The target is the BH2960 protein of Halalkalibacterium halodurans.

Target sequence: MSQHFAMERQALRQLRKLRVEKRPESVLQSLYAQAILEYAIFAYRKKEIDEAIDQALEKRDQDAFMSLTNKRQVFIDEYKNGKIVEEQGHKLQLLFF

Starting nanobody binder, numbered sequentially along its chain: QVKLEESGGGLVQAGGSLRLSCAASERTFGSSVVAWFRQAPGAEREFVAVIHWSIGVTYYADSVKGRFTISRDNAKVTVYLQMNNLKREDTAVYFCAVSRSGRFSISDEGFEYWGQGTQVTVSS

Predicted starting complex, target first:
Amino acid sequence: MSQHFAMERQALRQLRKLRVEKRPESVLQSLYAQAILEYAIFAYRKKEIDEAIDQALEKRDQDAFMSLTNKRQVFIDEYKNGKIVEEQGHKLQLLFF
Amino acid sequence: QVKLEESGGGLVQAGGSLRLSCAASERTFGSSVVAWFRQAPGAEREFVAVIHWSIGVTYYADSVKGRFTISRDNAKVTVYLQMNNLKREDTAVYFCAVSRSGRFSISDEGFEYWGQGTQVTVSS
């Protein structure tokens, strides 16, 4: 929750800078929409993995737990450096951790 | 290859409602992003709404937010655009578009597959 809040604030700060630089409104709207989707994908994937791990623990399924823990690490590595969304050469860096 | 068929357009009085449908020839959109765009005579094509098929997250242009709703039906492999409180400025040809990359773009350049469009005309 606090990490998600920080990432939203960071993205909004970057968008405000682009607005001060008077970039086209269509570019700003596109970058914002792309950010909304990327945060939604991240939240969805995190919830799915965390719930699957909780279920494996509940069932004491060691093989599933080890597999899901590896999957979670791959997921973390995929997002640890953030993602860049781009519209017409203008970039917005999104942070997730 | 994705083949898209739009339907549901027509003539409606201002304040009225229409529901557009976009049906795919395939069994599923998968991880695709499906959007509605529209183009009025003499204008550039503009973004209306978008949905991520698998996740269900949506985004709307400011001009239609609160009036239009994009949704999906998995069984029919169909995306809908429910248009309420229609205004004369909503008159346009509405296009369904699909991006297989799953990347959320509101630029028409981000979409590989397009329907032929369905006309919506809002009269006073």
């Amino acid at each position: 929750m606090s990490q998600h809040f920080a990432m939203e604030r960071q993205a909004l700060r970057q968008l405000r800078k682009l607005r001060v630089e008077k970039r086209p409104e269509s570019v700003l709207q596109s970058l914002y929409a792309q950010a909304i989707l990327e945060y939604a994908i991240f939240a969805y994937r995190k919830k799915e993995i965390d719930e699957a791990i909780d279920q494996a623990l509940e069932k004491r399924d060691q093989d599933a737990f080890m597999s899901l823990t590896n999957k979670r690490q791959v997921f973390i590595d995929e997002y640890k450096n953030g993602k860049i969304v781009e519209e017409q050469g203008h970039k917005l860096q999104l942070l997730f951790f | 290859q994705v083949k898209l068929e739009e339907s549901g357009g027509g003539l409606v009085q201002a304040g009225g409602s229409l529901r557009l449908s976009c049906a795919a020839s395939e069994r599923t959109f998968g991880s695709s992003v499906v959007a509605w765009f529209r183009q009025a005579p003499g204008a550039e094509r503009e973004f209306v709404a978008v949905i991520h098929w698998s996740i269900g997250v949506t985004y709307y242009a400011d001009s239609v937010k609160g009036r239009f709703t994009i949704s999906r039906d998995n069984a029919k492999v169909t995306v809908y655009l429910q248009m309420n409180n229609l205004k004369r400025e909503d008159t346009a040809v509405y296009f369904c578009a699909v991006s297989r990359s799953g990347r959320f773009s509101i630029s028409d350049e981000g979409f590989e597959y397009w329907g032929q469009g369905t006309q919506v005309t809002v009269s006073s």

All structures and effects on binding described here come from computational prediction, not from laboratory measurement.

What happens when Phe104Arg puts a positive charge in the binder's CDR3 loop?

Result: The replacement is predicted to be neutral, so the starting sequence remains the working design. Phe104 lies against the target's Gln34 and Leu37, whereas arginine only grazes Gln34 and the binder shifts. The contacts do not explain why the lost packing is tolerated.

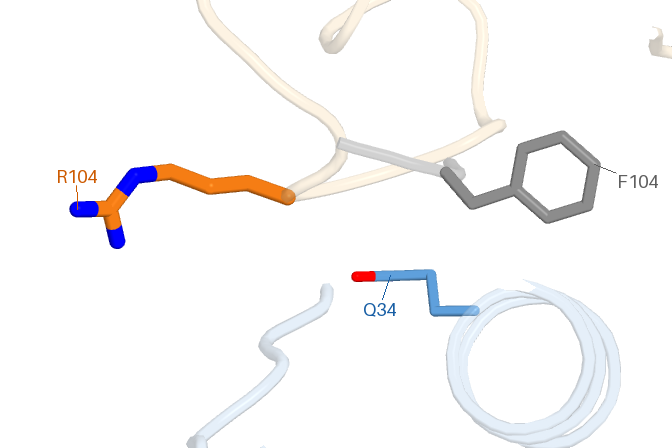
Phe104Arg near target Gln34, with the old binder overlaid on the new pose, the old side chain gray, the new one orange and target residues blue. Each close-up shows one of several predicted models, with close polar atoms joined by dashes; the discussion ignores those that don't recur across predictions.

How does Val57Leu, which adds a carbon to a side chain in the binder's CDR2, affect binding?

Result: It is predicted to weaken binding. Val57 rests on the target's Leu37 and Ala40, and with leucine the binder cannot be placed reliably. The longer side chain may fit poorly against this part of the helix.

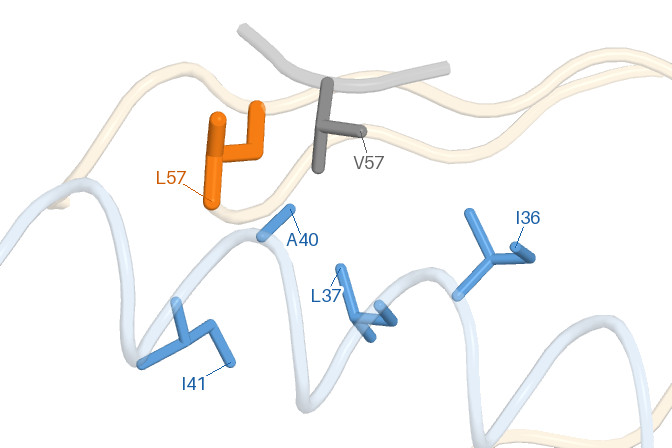
Val57Leu beside target Ile36, Leu37, Ala40 and Ile41.

What follows from removing a CDR2 side chain with Tyr59Gly?

Result: This design is predicted to bind more weakly. The binder's Tyr59 covers target Tyr32, Ala33 and Ile36, a largely nonpolar patch suited to a broad ring. Glycine offers no comparable surface, which is a plausible cause, although its binding position is uncertain.

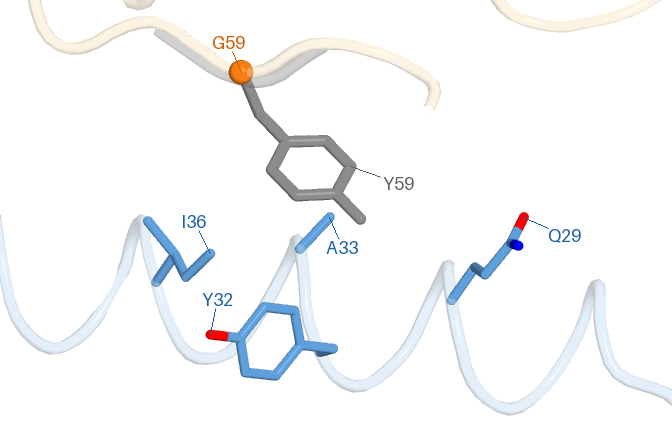
Tyr59Gly overlaid on the earlier pose, with target Gln29, Tyr32, Ala33 and Ile36.

Phe104Tyr adds a hydroxyl to the binder's ring. What is the effect?

Result: The replacement is predicted to be deleterious. Phenylalanine meets target Gln34 and Leu37, but no dependable arrangement emerges for tyrosine. Polarity alone is an unconvincing explanation, since arginine is tolerated here.

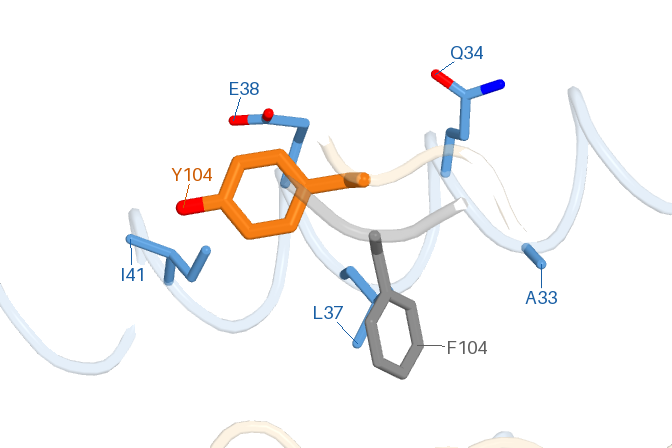
Phe104Tyr among target Ala33, Gln34, Leu37, Glu38 and Ile41.

How does the binder fare with Ile55Tyr, which brings an aromatic ring into CDR2?

Result: This is predicted to strengthen binding greatly, and it becomes the working design. Tyrosine keeps isoleucine's contacts with target Ile41 and Tyr44 and also reaches Arg45, while the binder's Val57 gains contact with Ile41. A long, flat side chain probably suits this stretch of helix because it can lie against aliphatic, aromatic and arginine side chains alike.

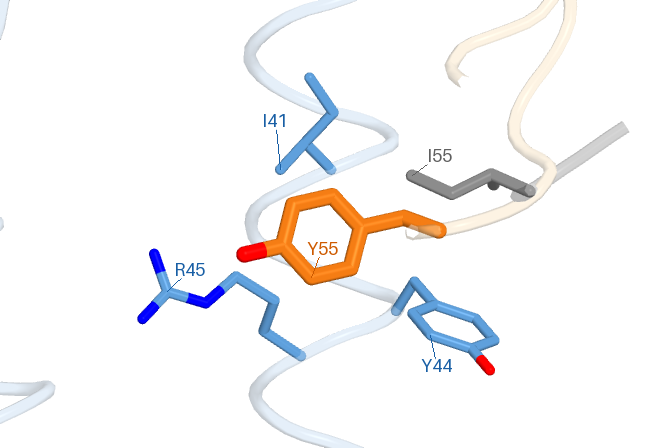
Ile55Tyr with target Ile41, Tyr44 and Arg45.

With Tyr55 in place, what does Phe104Ile do to the binder?

Result: Predicted binding is about the same, and Phe104 stays. In the working design it touches target Ala33, Gln34 and Leu37, and its backbone hydrogen-bonds to Gln34. Isoleucine, in a shifted pose, gives up Ala33 and that bond but reaches Ile41.

Elsewhere, binder Tyr59 gains target Leu37, binder Ile106 trades target Gln29 for Ala33, and binder Ser105 loses its hydrogen bond to target Glu87. The gains and losses may roughly cancel.

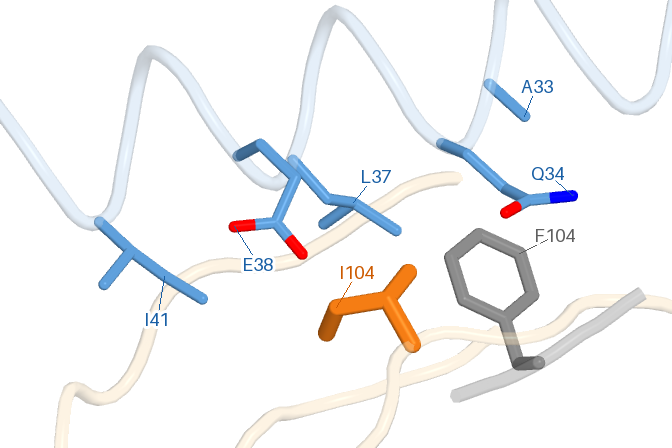
Phe104Ile among target Ala33, Gln34, Leu37, Glu38 and Ile41.

What comes of His52Leu, which makes a CDR2 side chain purely hydrophobic?

Result: A large loss of binding is predicted. The binder's His52 leans on target Ile41, and the leucine design has no well-defined placement. Histidine's flat shape or polar nitrogens may matter, even beside a nonpolar partner.

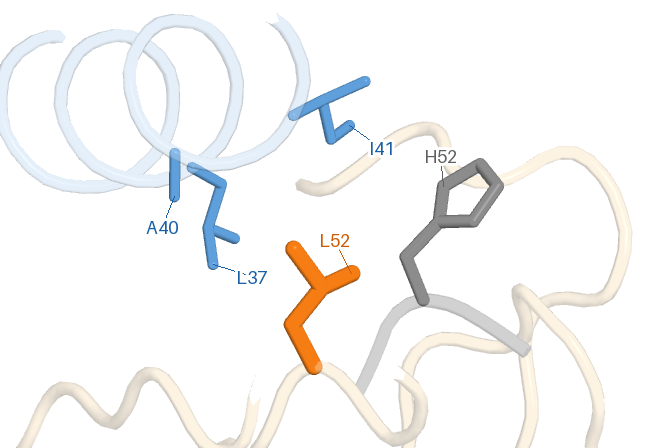
His52Leu near target Leu37, Ala40 and Ile41.

Ile106Leu moves the branch point of a CDR3 side chain. How does binding respond?

Result: The replacement is predicted to be beneficial and joins Tyr55 in the working design. Leucine retains isoleucine's contacts with target Gln29 and Ser30, adds Ala33, and forms a hydrogen bond from its backbone to Ser30. Branching farther from the backbone may let the loop settle more snugly against the helix.

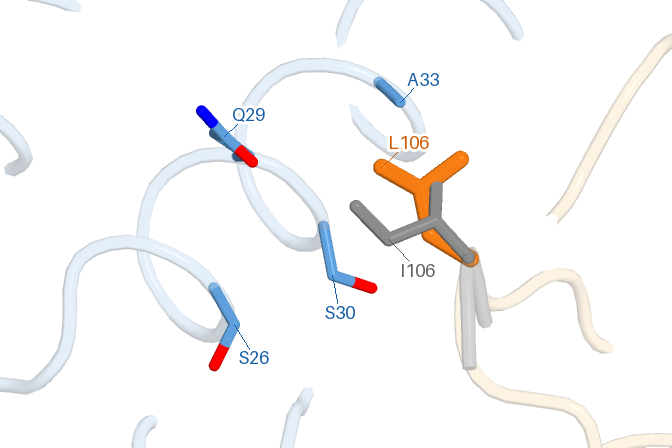
Ile106Leu with target Ser26, Gln29, Ser30 and Ala33.

In the binder carrying Tyr55 and Leu106, what is the effect of Phe104Val?

Result: It is predicted to weaken binding sharply. Valine preserves packing with target Gln34 and Leu37 and the backbone bond to Gln34, but misses Ala33. Binder Ser105 also loses a hydrogen bond to target Ser30. Since isoleucine gives up Ala33 without penalty in the earlier design, disturbance of the neighbouring loop may be the more relevant change.

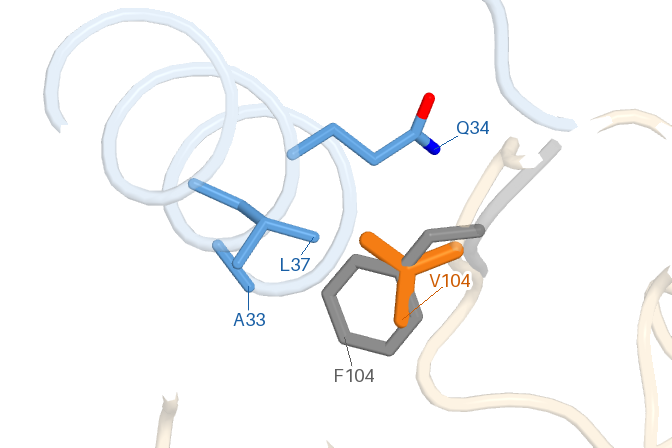
Phe104Val beside target Ala33, Gln34 and Leu37.

What does Val57Leu do when made in the present working design?

Result: Here it is predicted to be strongly deleterious. Leucine touches target Leu37, Ala40 and Ile41 just as valine does, but binder His52 leaves Ile41 and binder Ser105 loses its bond to target Ser30. The extra bulk seems to displace other parts of the interface, which would fit both results at this position.

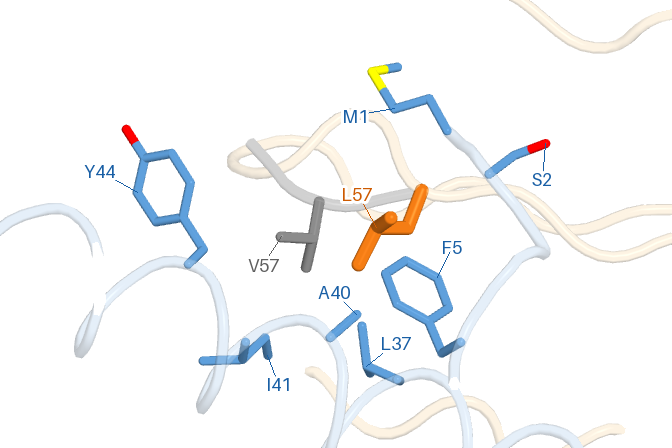
Val57Leu with target residues including Phe5, Leu37, Ala40, Ile41 and Tyr44.

How does the binder respond to Phe104Pro in CDR3?

Result: Much weaker binding is predicted. Proline only brushes target Leu37, giving up phenylalanine's contacts with Ala33 and Gln34, including the backbone bond. The binder moves, its Ser105 loses bonds to target Ser30 and Glu87, and its Leu106 leaves target Gln29. Proline's constrained backbone probably reshapes the loop.

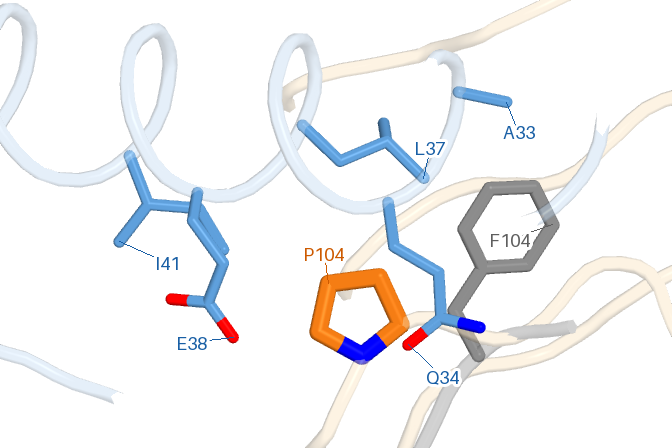
Phe104Pro among target Ala33, Gln34, Leu37, Glu38 and Ile41.

What happens when Tyr55Gly gives the binder's CDR2 more freedom of movement?

Result: The replacement is predicted to be highly deleterious. Where tyrosine spans target Ile41, Tyr44 and Arg45, glycine makes only a glancing contact with Tyr44. The pose changes and binder Val57 loses Ile41, suggesting that the ring also helps seat its neighbours.

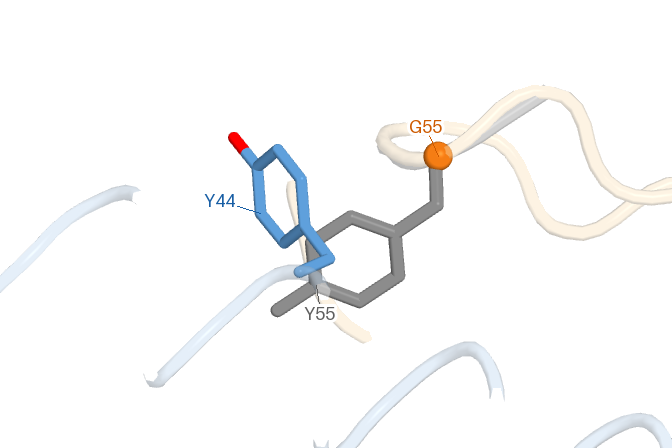
Tyr55Gly near target Tyr44, with the old binder overlaid on the new pose.

Tyr55Gln offers an amide at the same binder position. How does it compare?

Result: It is predicted to weaken binding greatly. The complex is too uncertain for new contacts to be assigned. A flexible, polar amide is presumably a poor substitute for a ring lying across target Ile41, Tyr44 and Arg45.

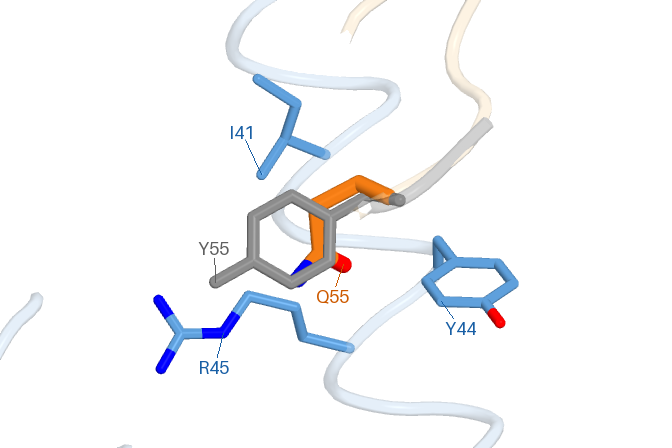
Tyr55Gln overlaid on the earlier pose, with target Ile41, Tyr44 and Arg45.

What about a compact hydrophobic residue there, as in Tyr55Val?

Result: Predicted binding falls steeply. Valine still meets target Ile41 and Tyr44, but Arg45 is lost and the binder repositions. Hydrophobic character without tyrosine's reach appears insufficient.

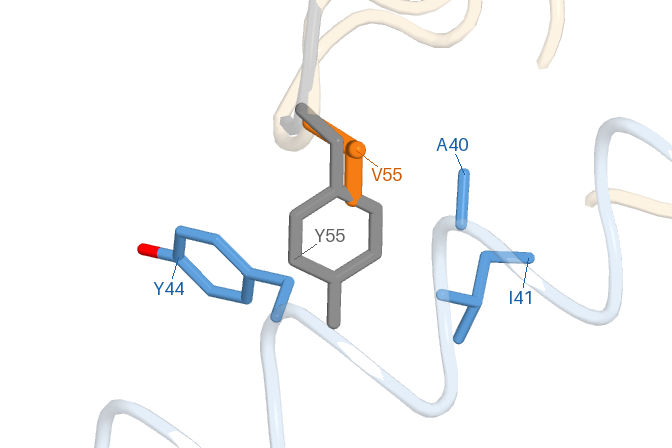
Tyr55Val with target Ala40, Ile41 and Tyr44, the old binder overlaid on the new pose.

Where does the longer aliphatic side chain of Tyr55Leu leave the binder?

Result: This design is also predicted to bind far more weakly than the working design. Leucine keeps target Ile41 and Tyr44 but not Arg45. In CDR3, Ser105 loses its bond to target Ser30 and Leu106 parts from target Gln29, so the fit at position 55 may influence the other end of the interface.

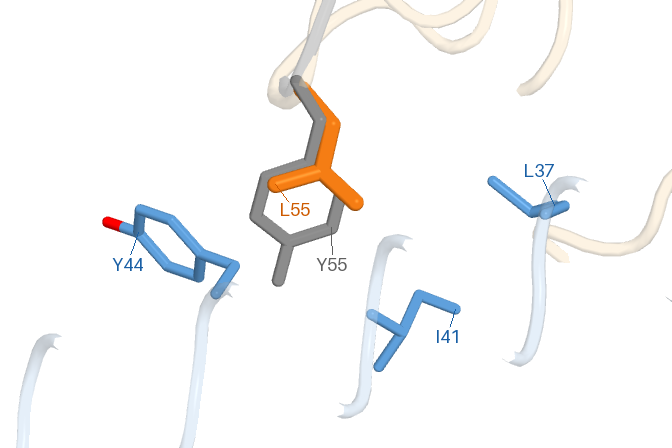
Tyr55Leu with target Leu37, Ile41 and Tyr44, the old binder overlaid on the new pose.

What does Tyr55Ala, with its methyl side chain, do to binding?

Result: A strongly deleterious effect is predicted. Alanine touches target Ile41 and Tyr44 without reaching Arg45, and binder Ser105 loses its bond to target Ser30. Binder Ser107 gains a hydrogen bond to target Glu87, but binder Glu109 also comes close to that like charge. The smaller surface and possible repulsion probably outweigh the new bond.

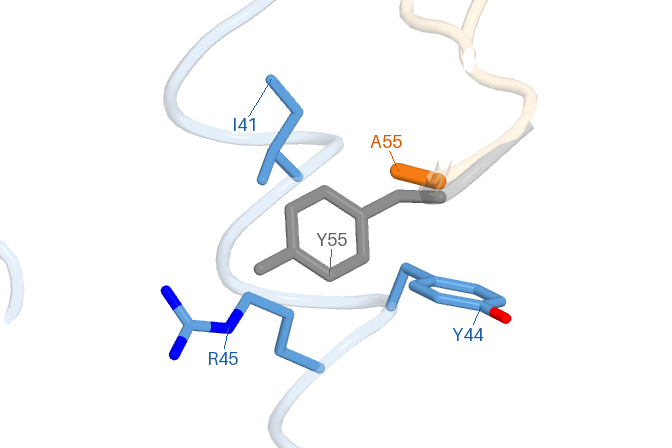
Tyr55Ala beside target Ile41, Tyr44 and Arg45.

How does Tyr59Arg, exchanging one large CDR2 side chain for another, turn out?

Result: It is predicted to weaken binding severely. In the working design, Tyr59 sits against target Ala33 and Ile36, while the arginine design yields no trustworthy pose. Together with the glycine result, this suggests that the nonpolar patch prefers a ring to either a gap or a charge.

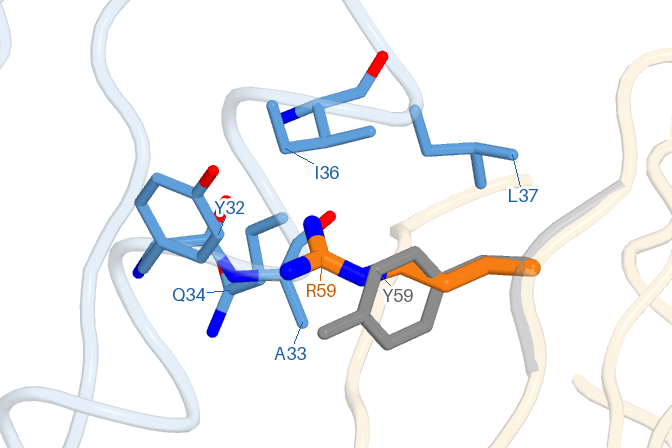
Tyr59Arg overlaid on the earlier pose, with target Tyr32, Ala33, Gln34, Ile36 and Leu37.

What follows from Phe104Leu in the binder's CDR3?

Result: The replacement is predicted to be deleterious. Leucine keeps target Gln34 and Leu37 and adds Glu38, but loses Ala33 and the backbone bond to Gln34. Binder Tyr59 gains Leu37, while binder Leu106 leaves target Gln29. As with valine and proline, the bond from binder Ser105 to target Ser30 disappears, which may contribute.

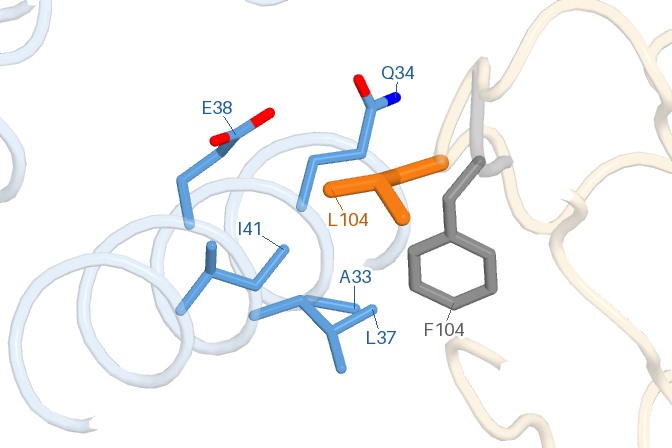
Phe104Leu among target Ala33, Gln34, Leu37, Glu38 and Ile41.

Tyr55Lys gives the binder a long side chain ending in an amine. What is the outcome?

Result: Far weaker binding is predicted, and no reliable placement is found. Lysine lacks the ring that covers target Ile41, Tyr44 and Arg45, and its positive charge could be repelled by that arginine.

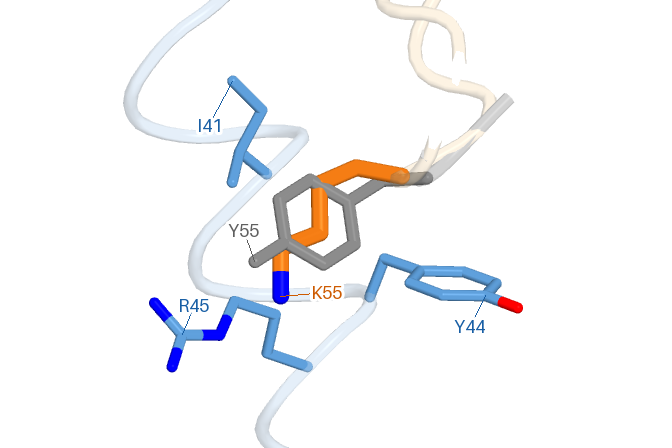
Tyr55Lys overlaid on the earlier pose, with target Ile41, Tyr44 and Arg45.

The best design overall carries Ile55Tyr and Ile106Leu. It is predicted to bind far more strongly than the starting nanobody, and its interface is modelled with confidence.

Final sequence: QVKLEESGGGLVQAGGSLRLSCAASERTFGSSVVAWFRQAPGAEREFVAVIHWSYGVTYYADSVKGRFTISRDNAKVTVYLQMNNLKREDTAVYFCAVSRSGRFSLSDEGFEYWGQGTQVTVSS

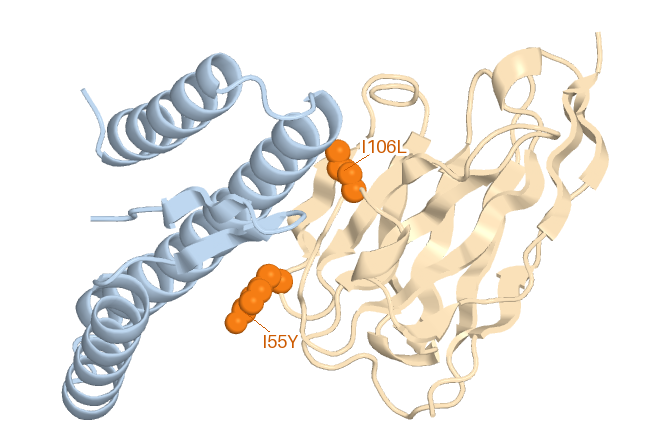
The whole final complex, with the target pale blue, the binder pale orange and the side chains from Ile55Tyr and Ile106Leu as orange spheres.

The predictions favor a binder that covers the target's largely nonpolar helical surface from Gln29 to Arg45 with closely fitting side chains. In CDR2, they favor tyrosine at 55 to span target Ile41, Tyr44 and Arg45, and a compact valine at 57 against Leu37, Ala40 and Ile41. They also favor keeping the rings of binder His52, beside target Ile41, and binder Tyr59, over target Ala33 and Ile36.

In CDR3, they favor leucine at 106 against target Gln29, Ser30 and Ala33, and phenylalanine at 104 against Ala33, Gln34 and Leu37, each with a backbone hydrogen bond. Arginine and isoleucine at 104 are predicted to be neutral in earlier designs, both with a shifted pose. Binder Ser105 bonds to target Ser30 and Glu87, although no replacement tests it directly.

The changes to avoid, according to the predictions, are small, aliphatic or flexible polar residues at binder position 55, leucine at 52 or 57, glycine or arginine at 59, and proline, valine, leucine or tyrosine at 104. Even a replacement that keeps its own contacts can weaken predicted binding while contacts elsewhere are lost, so each is best judged across the whole interface.